User: The target is an MmcQ/YjbR family DNA-binding protein from Acidobacteriota.

Target sequence: MNIEQLRKYCLSFQGATEDIKWGADLCFSVGAKMFCVTGADGGGGMSFKCTPQKFDELIERQGIDPAAYVGRYKWVHISNQKAVTPKELKDLIAESYRLVFDKLPPNVKKSIS

Starting minibinder: NLLRYSEEFYRAYEDDGYLPRRPGPLEEEIRKSGVSERVRRAFREFLEALETGDEERIERALERFMRLLRRELEANQ

Backbone model:
């Protein structure tokens, strides 16, 4: 999945937006909360949130590491997409979106739905 | 760009629990700026804290950097 395919997929989720942040990364958000991050130049892989159980499972794979996580959320970084199938990657990004959406304030969720 | 990138870093950490992996543009903005040595040192300490993975150290260093940067930019208005 290249950056243009990733953009199209991430922006297909209801209420999803994109922004380039800190001059380097293309960030996809819902309700002003990020669910996926990739290099704006198409390099550097991609990062997203996952459940703690999925986090422990994924970081054991070559090409998937903790995304220098500090604090409240489990982010993983995929440096090599061969570590996942295309279907698995889409499912993981969709779960990241769901995790973020589910924690939005009720009034924000309502405005998106 | 210096304040905008710095605020975006801070919010990514505070709001999303994400530590940006590509600090180069922010480093360049600091280098280009006329900010004081105090602000530059605070930024270096933040980058050093990131390498340790120590959450408390990272949070303190980032908050100190942001506080000093905001104060200095406000004073120069």
């Amino acid at each position: 999945m290249n950056i243009e395919q990733l953009r199209k997929y991430c922006l297909s989720f209801q209420g999803a937006t994109e922004d380039i942040k800190w001059g380097a990364d293309l960030c996809f958000s819902v309700g002003a909360k990020m669910f996926c991050v990739t290099g704006a130049d198409g390099g550097g892989g991609m990062s997203f949130k996952c459940t703690p159980q999925k986090f422990d499972e994924l970081i054991e794979r070559q090409g998937i590491d903790p995304a220098a996580y500090v604090g409240r959320y489990k982010w993983v970084h995929i440096s090599n997409q061969k570590a996942v199938t295309p279907k698995e990657l889409k499912d993981l990004i969709a779960e990241s979106y769901r995790l973020v959406f589910d924690k939005l304030p009720p009034n924000v969720k309502k405005s998106i739905s | 760009n210096l304040l905008r990138y710095s605020e975006e870093f801070y919010r990514a950490y505070e709001d999303d629990g994400y530590l940006p992996r590509r600090p180069g543009p922010l480093e360049e903005e600091i280098r280009k700026s006329g900010v004081s040595e105090r602000v530059r040192r605070a930024f270096r300490e933040f980058l050093e804290a990131l390498e340790t993975g120590d959450e408390e150290r990272i949070e303190r260093a980032l908050e100190r950097f942001m506080r000093l940067l905001r104060r200095e930019l406000e004073a120069n208005q």

Reply: All structures and outcomes here are computed predictions, not experimental measurements.

User: The first mutant combines D16E, L19I, R22Y and E55D. Binder Asp16 contacts target Met34 and Trp75, Leu19 meets target Ala68, Arg22 forms a salt bridge with target Asp41, and Glu55 contacts target Val70 and Gly71. Is it predicted to improve on the parent sequence?

Reply: No, it is a predicted step backward. Ile19 and Asp55 meet target Tyr69, while Tyr22 trades the salt bridge for target Gly44. Glu16 loses the hydrogen bond to target Met34's backbone, perhaps because it is too long, though no substitution is isolated.

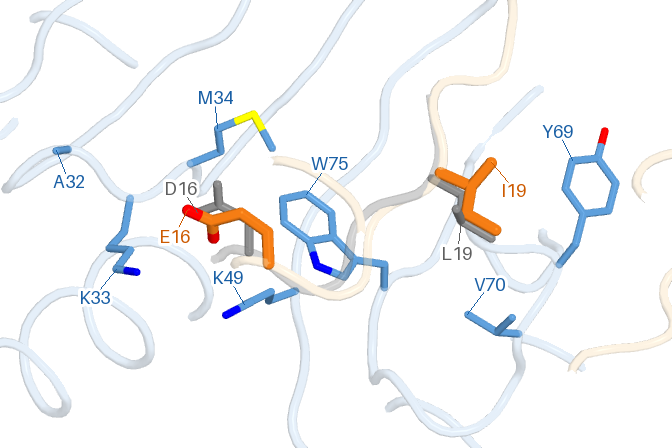
D16E and L19I near target Met34, Tyr69 and Trp75, with old side chains gray, new ones orange and target residues blue. Dashes in these pictures mark polar contacts in a single prediction; the text counts only contacts that most of the models share.

User: Binder Tyr18 lies against target Trp22, Met34, Val37, Ser47 and Trp75, and Arg21 against target His77. Do Y18I and R21H improve modelled binding?

Reply: No, they bring a large regression, with no reliable placement on the target. Isoleucine probably cannot span the mostly hydrophobic patch that the ring covers, though His21 may also hurt.

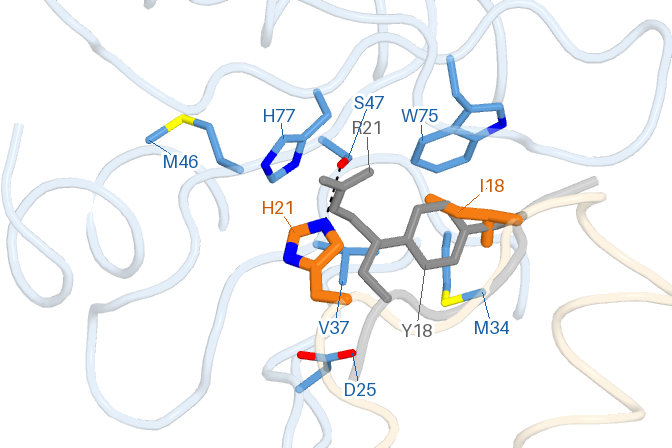
Y18I and R21H near target Met34, Trp75 and His77.

User: Take Y5W, F9L, E55K and I58M. Binder Tyr5 and Phe9 touch target Trp22, Glu55 contacts target Val70 and Gly71, and Ile58 has no consistent partner. Does this mutant outperform the parent sequence?

Reply: Yes, it is predicted to, and it becomes the parent sequence. Trp5 and Leu9 stay on target Trp22, Lys55 and Met58 touch target Val70, and binder Gly17 gains a backbone hydrogen bond to that valine. Better packing may outweigh the loss of binder Arg22's salt bridge, but the four substitutions cannot be separated.

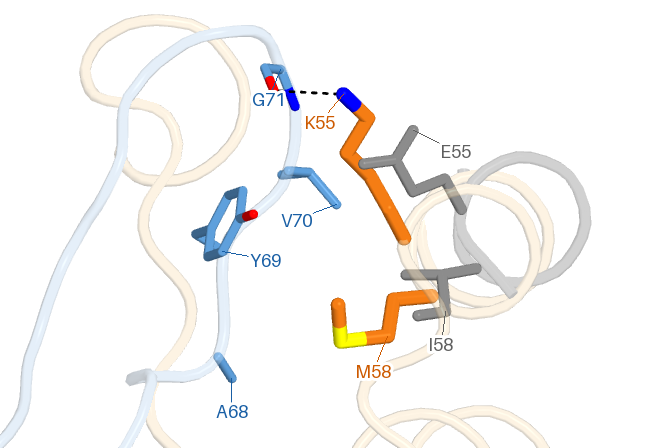
E55K and I58M near target Val70 and Gly71.

User: Binder Gly17 now has that backbone bond, and Glu59 grazes target Val70. Would G17A with E59K be a gain or a loss?

Reply: A large predicted loss. Ala17 gives up the bond and only brushes target Met34 and Trp75, while Lys59 finds no lasting partner. Binder Asp16 loses its hydrogen bond to target Met34, although Asp15 gains a salt bridge to target Lys33. The loop may need glycine's backbone freedom.

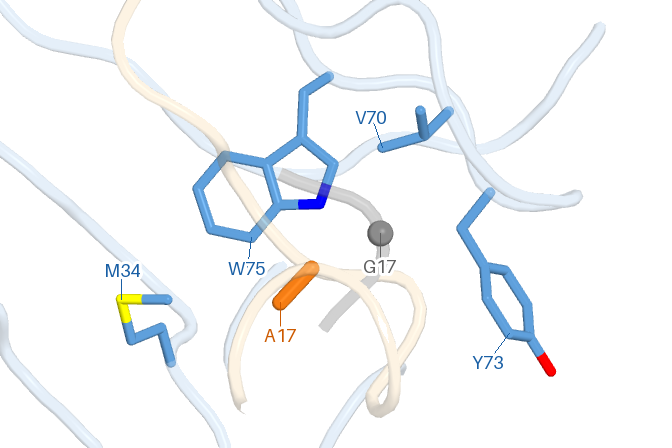
G17A near target Met34, Val70 and Trp75.

User: Binder Leu9 touches target Trp22, Asp16 holds target Met34 and Trp75, Arg21 now hydrogen-bonds to target Pro66's backbone, and Glu59 grazes target Val70. How does a mutant with L9A, D16E, R21H and E59I rank?

Reply: Far below the parent sequence, with no convincing predicted complex. Alanine offers less hydrophobic surface and histidine less reach, so several contacts may fail together.

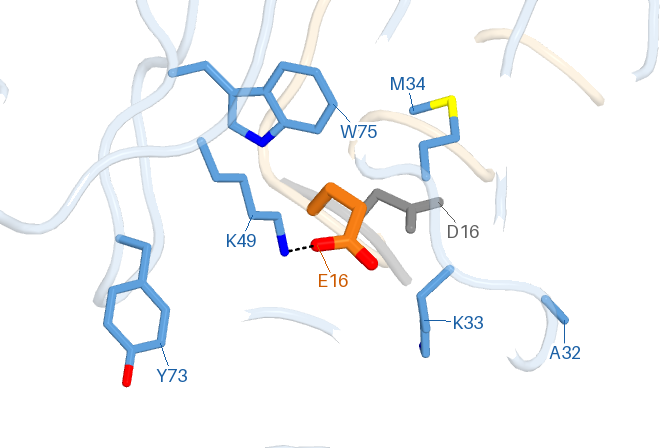
D16E near target Lys33, Met34 and Trp75.

User: Binder Glu8 rests on target Lys21 and hydrogen-bonds to the backbone of target Trp22, while Tyr18 covers the hydrophobic patch. Is E8M with Y18T an upgrade or a downgrade?

Reply: A steep predicted downgrade, leaving the binding mode uncertain. Methionine is a poor hydrogen-bond acceptor and threonine is much smaller than tyrosine; either could matter.

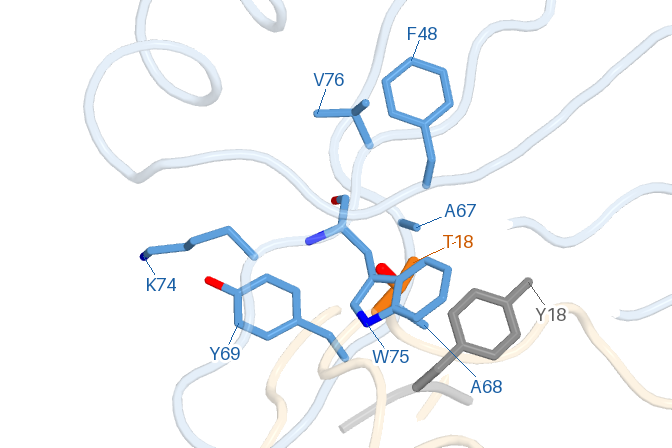
Y18T, laid onto the parent sequence's pose, near target Ala67, Ala68 and Trp75.

User: E8R replaces the same glutamate, and Y13Q replaces a binder ring resting on target Val70. Is the pair a predicted improvement?

Reply: No, a big step backward, without a dependable pose. Arginine cannot accept the backbone hydrogen bond and may repel target Lys21. Gln13's share is unknown.

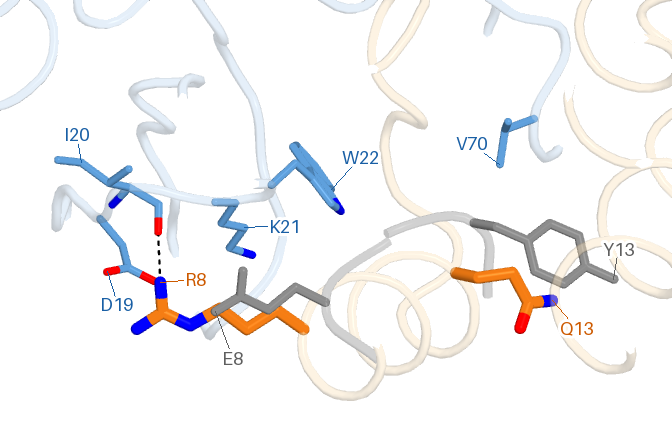
E8R and Y13Q near target Lys21, Trp22 and Val70.

User: Binder Asp16 hydrogen-bonds to target Met34 and Trp75, and Arg21 to target Pro66. Do D16E and R21Y improve computed binding?

Reply: No, they cause a major regression, and the binder shifts. Tyr21 nestles against target Trp22, Met34, Val37 and Ala67 and hydrogen-bonds to target Asp25. However, the bond from binder position 16 to target Trp75 disappears, as do the contacts of binder Tyr13 and Gly17 with target Val70. The new ring may gain its contacts by displacing better ones.

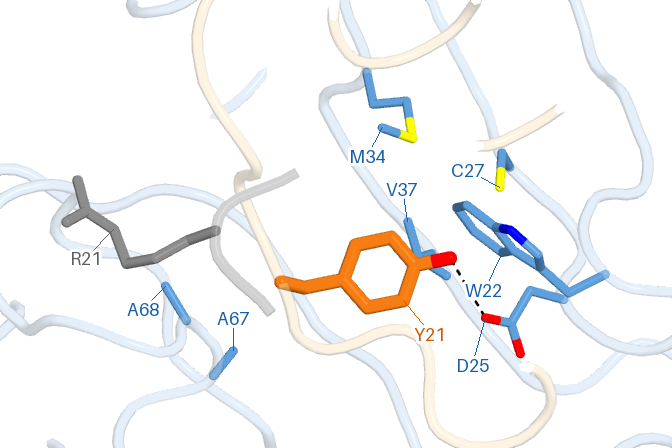
R21Y, with the old binder laid onto the new pose, near target Trp22, Asp25 and Met34.

User: Binder Leu9, Ala12 and Pro20 all touch target Trp22, and Asp16 bonds to target Met34. Does a mutant with L9A, A12P, D16N and P20D outperform the parent sequence?

Reply: No, it is predicted to underperform badly, and no clear pose emerges. Three nonpolar contacts with the tryptophan change at once, and proline may also distort the first helix.

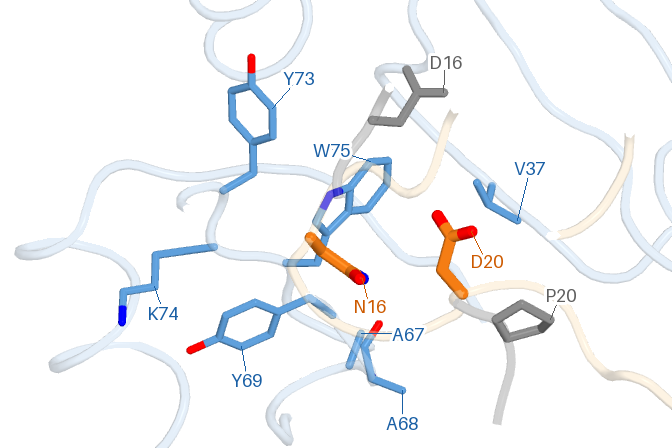
D16N and P20D, laid onto the parent sequence's pose, near target Val37, Tyr73 and Trp75.

User: Binder Glu8, Leu9 and Tyr18 contact target Trp22, and Asp16 contacts target Met34. Are E8D, L9N, D16N and Y18E together a gain or a loss?

Reply: A heavy predicted loss, with no trustworthy placement. Putting a charge and an amide against hydrophobic surface probably costs both packing and favorable contact with water.

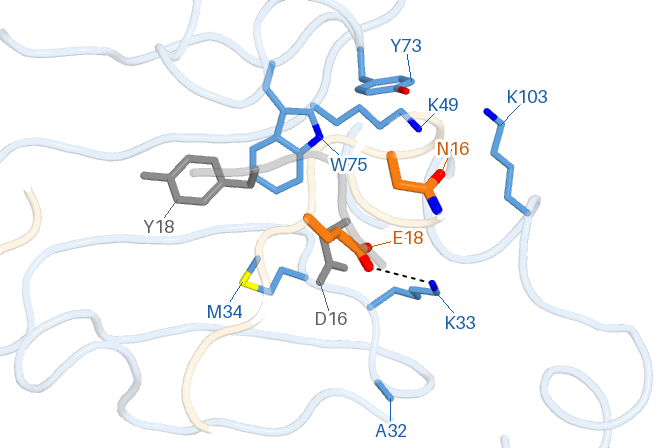
Y18E and D16N near target Lys33, Met34 and Trp75.

User: Binder Tyr13 sits on target Val70, and Tyr18 on the patch around target Met34. Where does Y13H with Y18S rank?

Reply: Far below the parent sequence; the predicted complex is unreliable. Serine would leave most of the ring's space empty, although His13 is not cleared.

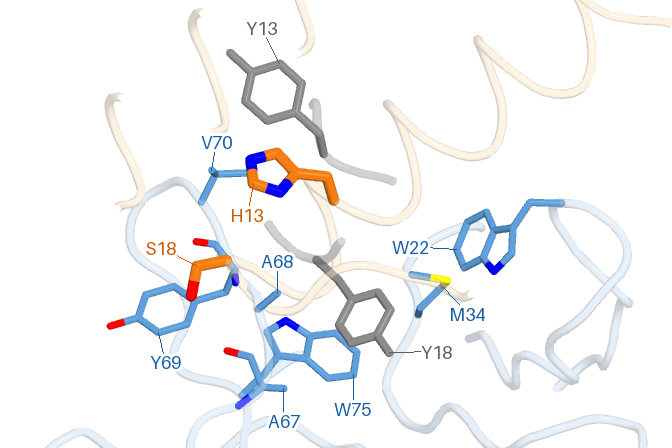
Y18S and Y13H, laid onto the parent sequence's pose, near target Trp22, Met34 and Val70.

User: Consider E8K, Y13W, P20Q and L50Q. Binder Glu8 and Pro20 contact target Trp22, Tyr13 meets target Val70, and Leu50 skims target Ala68. Upgrade or downgrade?

Reply: A severe predicted downgrade, with no settled pose. Lys8 would lose the hydrogen bond and face target Lys21, while losing proline may loosen the loop.

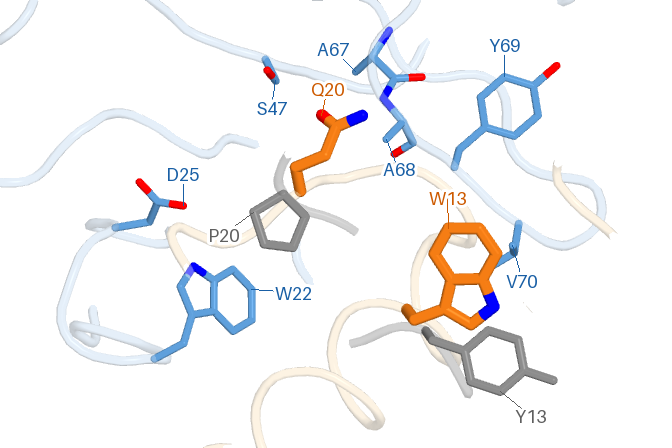
P20Q and Y13W, laid onto the parent sequence's pose, near target Trp22 and Val70.

User: Neither binder Leu26 nor Glu74 consistently touches the target. Are L26V and E74R predicted to improve on the parent sequence?

Reply: Yes, an improvement, and both carry forward. Val26 brushes target Trp22, binder Pro25 now rests against it, and Arg74 makes no stable contact. The smaller valine may let the second helix settle closer, but its effect is not isolated.

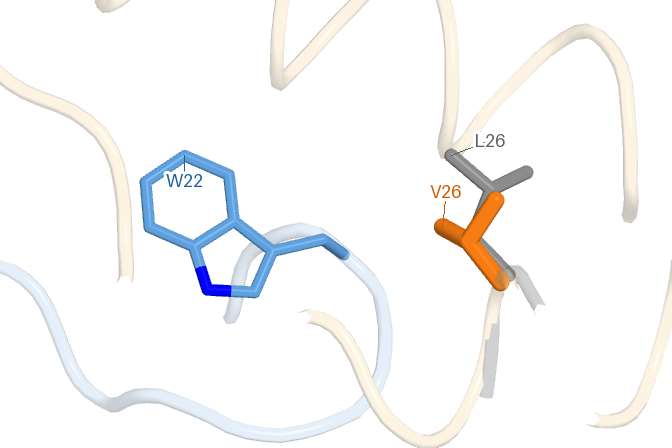
L26V near target Trp22.

User: Binder Tyr13 touches target Val70, while Arg38 has no regular target partner. Do Y13K and R38E improve predicted binding?

Reply: Yes, and this mutant becomes the parent sequence. Lys13 still touches target Val70, presumably through its hydrocarbon stem, so a ring is not required here. Glu38 has no regular partner either, and the contacts do not explain the gain.

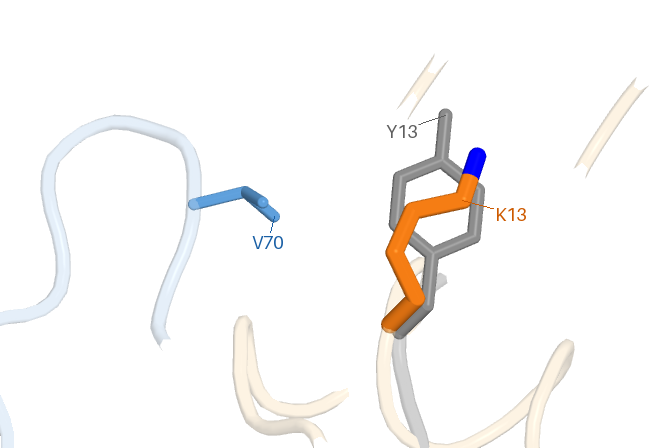
Y13K near target Val70.

User: Binder Leu9 and Tyr18 touch target Trp22, while the backbones of Asp15 and Leu19 bond to target Lys33 and Ala68, respectively. Does a mutant with L9Q, D15L, Y18W and L19V outperform the parent sequence?

Reply: No, it falls far short in the predictions and lacks a credible pose. Tryptophan may not fit the tyrosine's space, but polar Gln9 or the other loop changes could also be responsible.

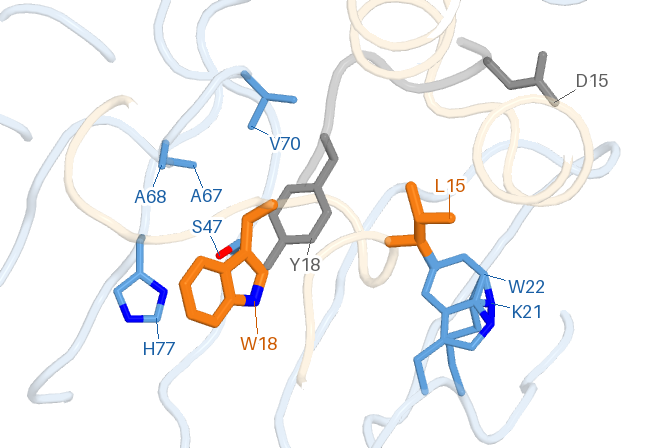
Y18W and D15L near target Lys21, Trp22 and Ser47.

User: Binder Trp5 covers target Trp22 and Gly23, and Asp16 bonds to target Met34 and Trp75. Would W5Q with D16Y be a gain or a loss?

Reply: A large predicted loss, with the placement unresolved. Glutamine removes a broad aromatic surface, and tyrosine probably cannot reproduce aspartate's short-range hydrogen bond.

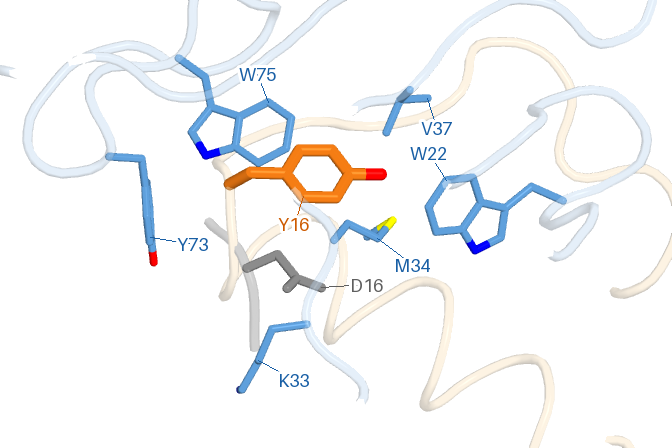
D16Y near target Lys33, Met34 and Trp75.

User: Binder Met58 now only skims target Ala68, Tyr69 and Val70. How does M58I, restoring the starting residue, rank?

Reply: Above the parent sequence in predicted binding, so it is kept. Ile58 sits against target Tyr69, where its stiffer, branched side chain may fit better. This lone substitution also suggests that methionine was merely a passenger in the earlier gain.

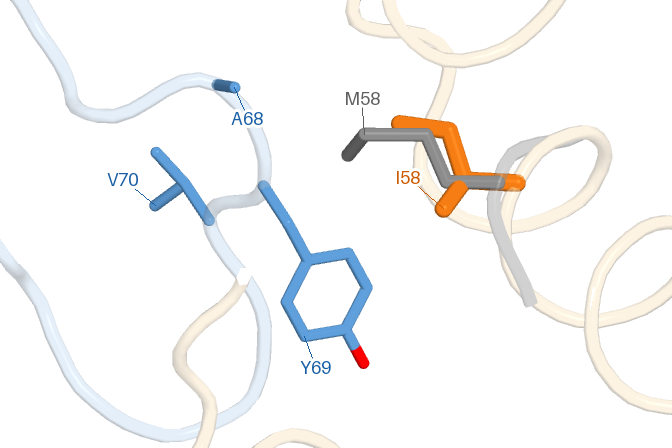
M58I near target Ala68, Tyr69 and Val70.

User: Binder Glu8 bonds to target Trp22's backbone, while Arg21 bonds to target Pro66 and touches target Ala68. Is E8F with R21V an upgrade or a downgrade?

Reply: A sharp predicted downgrade, without a well-defined complex. Neither new side chain can hydrogen-bond, so two links to the target's backbone are probably lost.

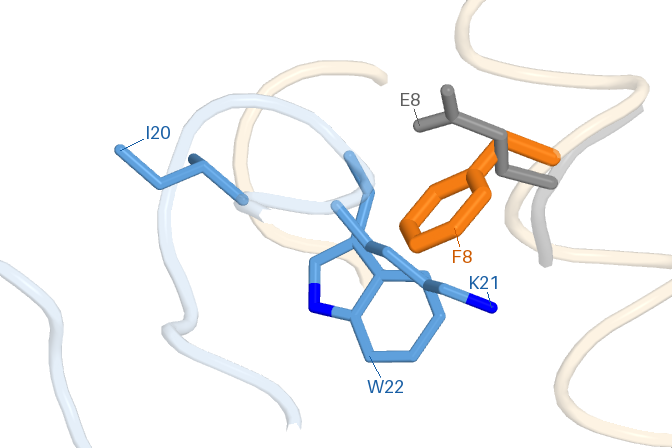
E8F, laid onto the parent sequence's pose, near target Lys21 and Trp22.

User: R21T alone replaces that arginine beside target Pro66 and Ala68. Is it predicted to be an improvement?

Reply: No, a major step backward, with no reliable pose. Changing this position is enough to undo the modelled interface. Threonine is polar but probably too short to reach the target's backbone, and the mutants with histidine, tyrosine or valine here are consistent with a need for arginine's reach and charged tip.

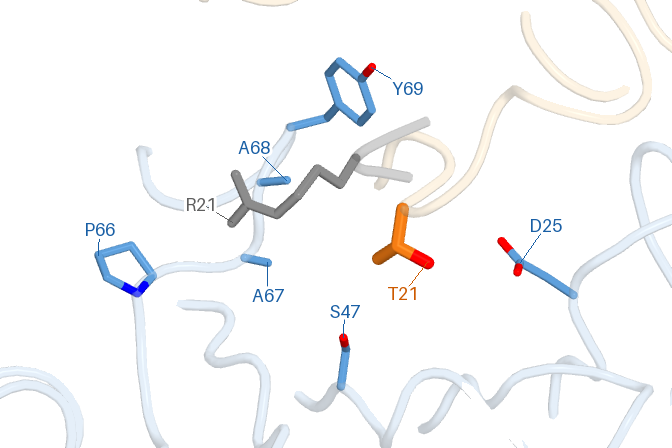
R21T near target Pro66, Ala68 and Tyr69.

User: Which design is best overall?

Reply: The M58I mutant, which differs from the start by Y5W, F9L, Y13K, L26V, R38E, E55K and E74R. It is predicted to bind far better, with a confidently modelled interface.

Final sequence: NLLRWSEELYRAKEDDGYLPRRPGPVEEEIRKSGVSEEVRRAFREFLEALETGDKERIERALERFMRLLRRELRANQ

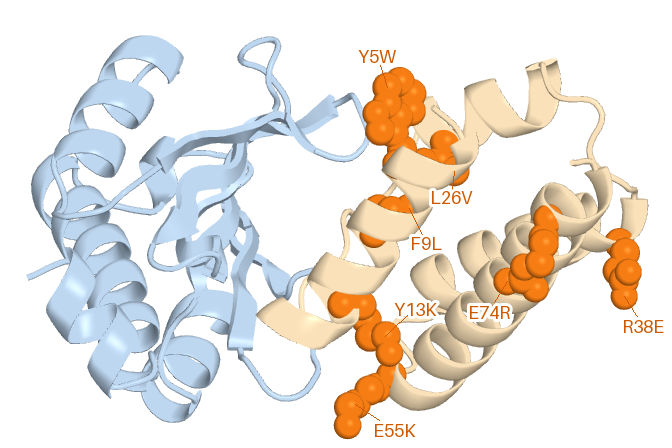
The final complex, with the target pale blue, the binder pale orange and side chains that differ from the start as orange spheres.

User: What does this target want from a binder?

Reply: The predictions favor nonpolar packing around target Trp22, supplied by binder Trp5, Leu9, Ala12, Pro20 and Pro25, with Tyr18 extending to target Met34, Val37 and Trp75. They also favor side chains that hydrogen-bond to the target's backbone: binder Glu8 to target Trp22, Asp16 to target Met34, and Arg21 to target Pro66. Target Tyr69 offers another packing surface, met by binder Lys13, Leu19, Ile58 and Glu59, and here branched isoleucine is preferred to methionine at 58.

The predictions argue most directly against replacing binder Arg21. Every mutant altering binder Glu8, Asp16, Gly17, Tyr18 or Pro20, or making position 9 tiny or polar, also fares worse, so those changes are best avoided, although each was seen only alongside other substitutions.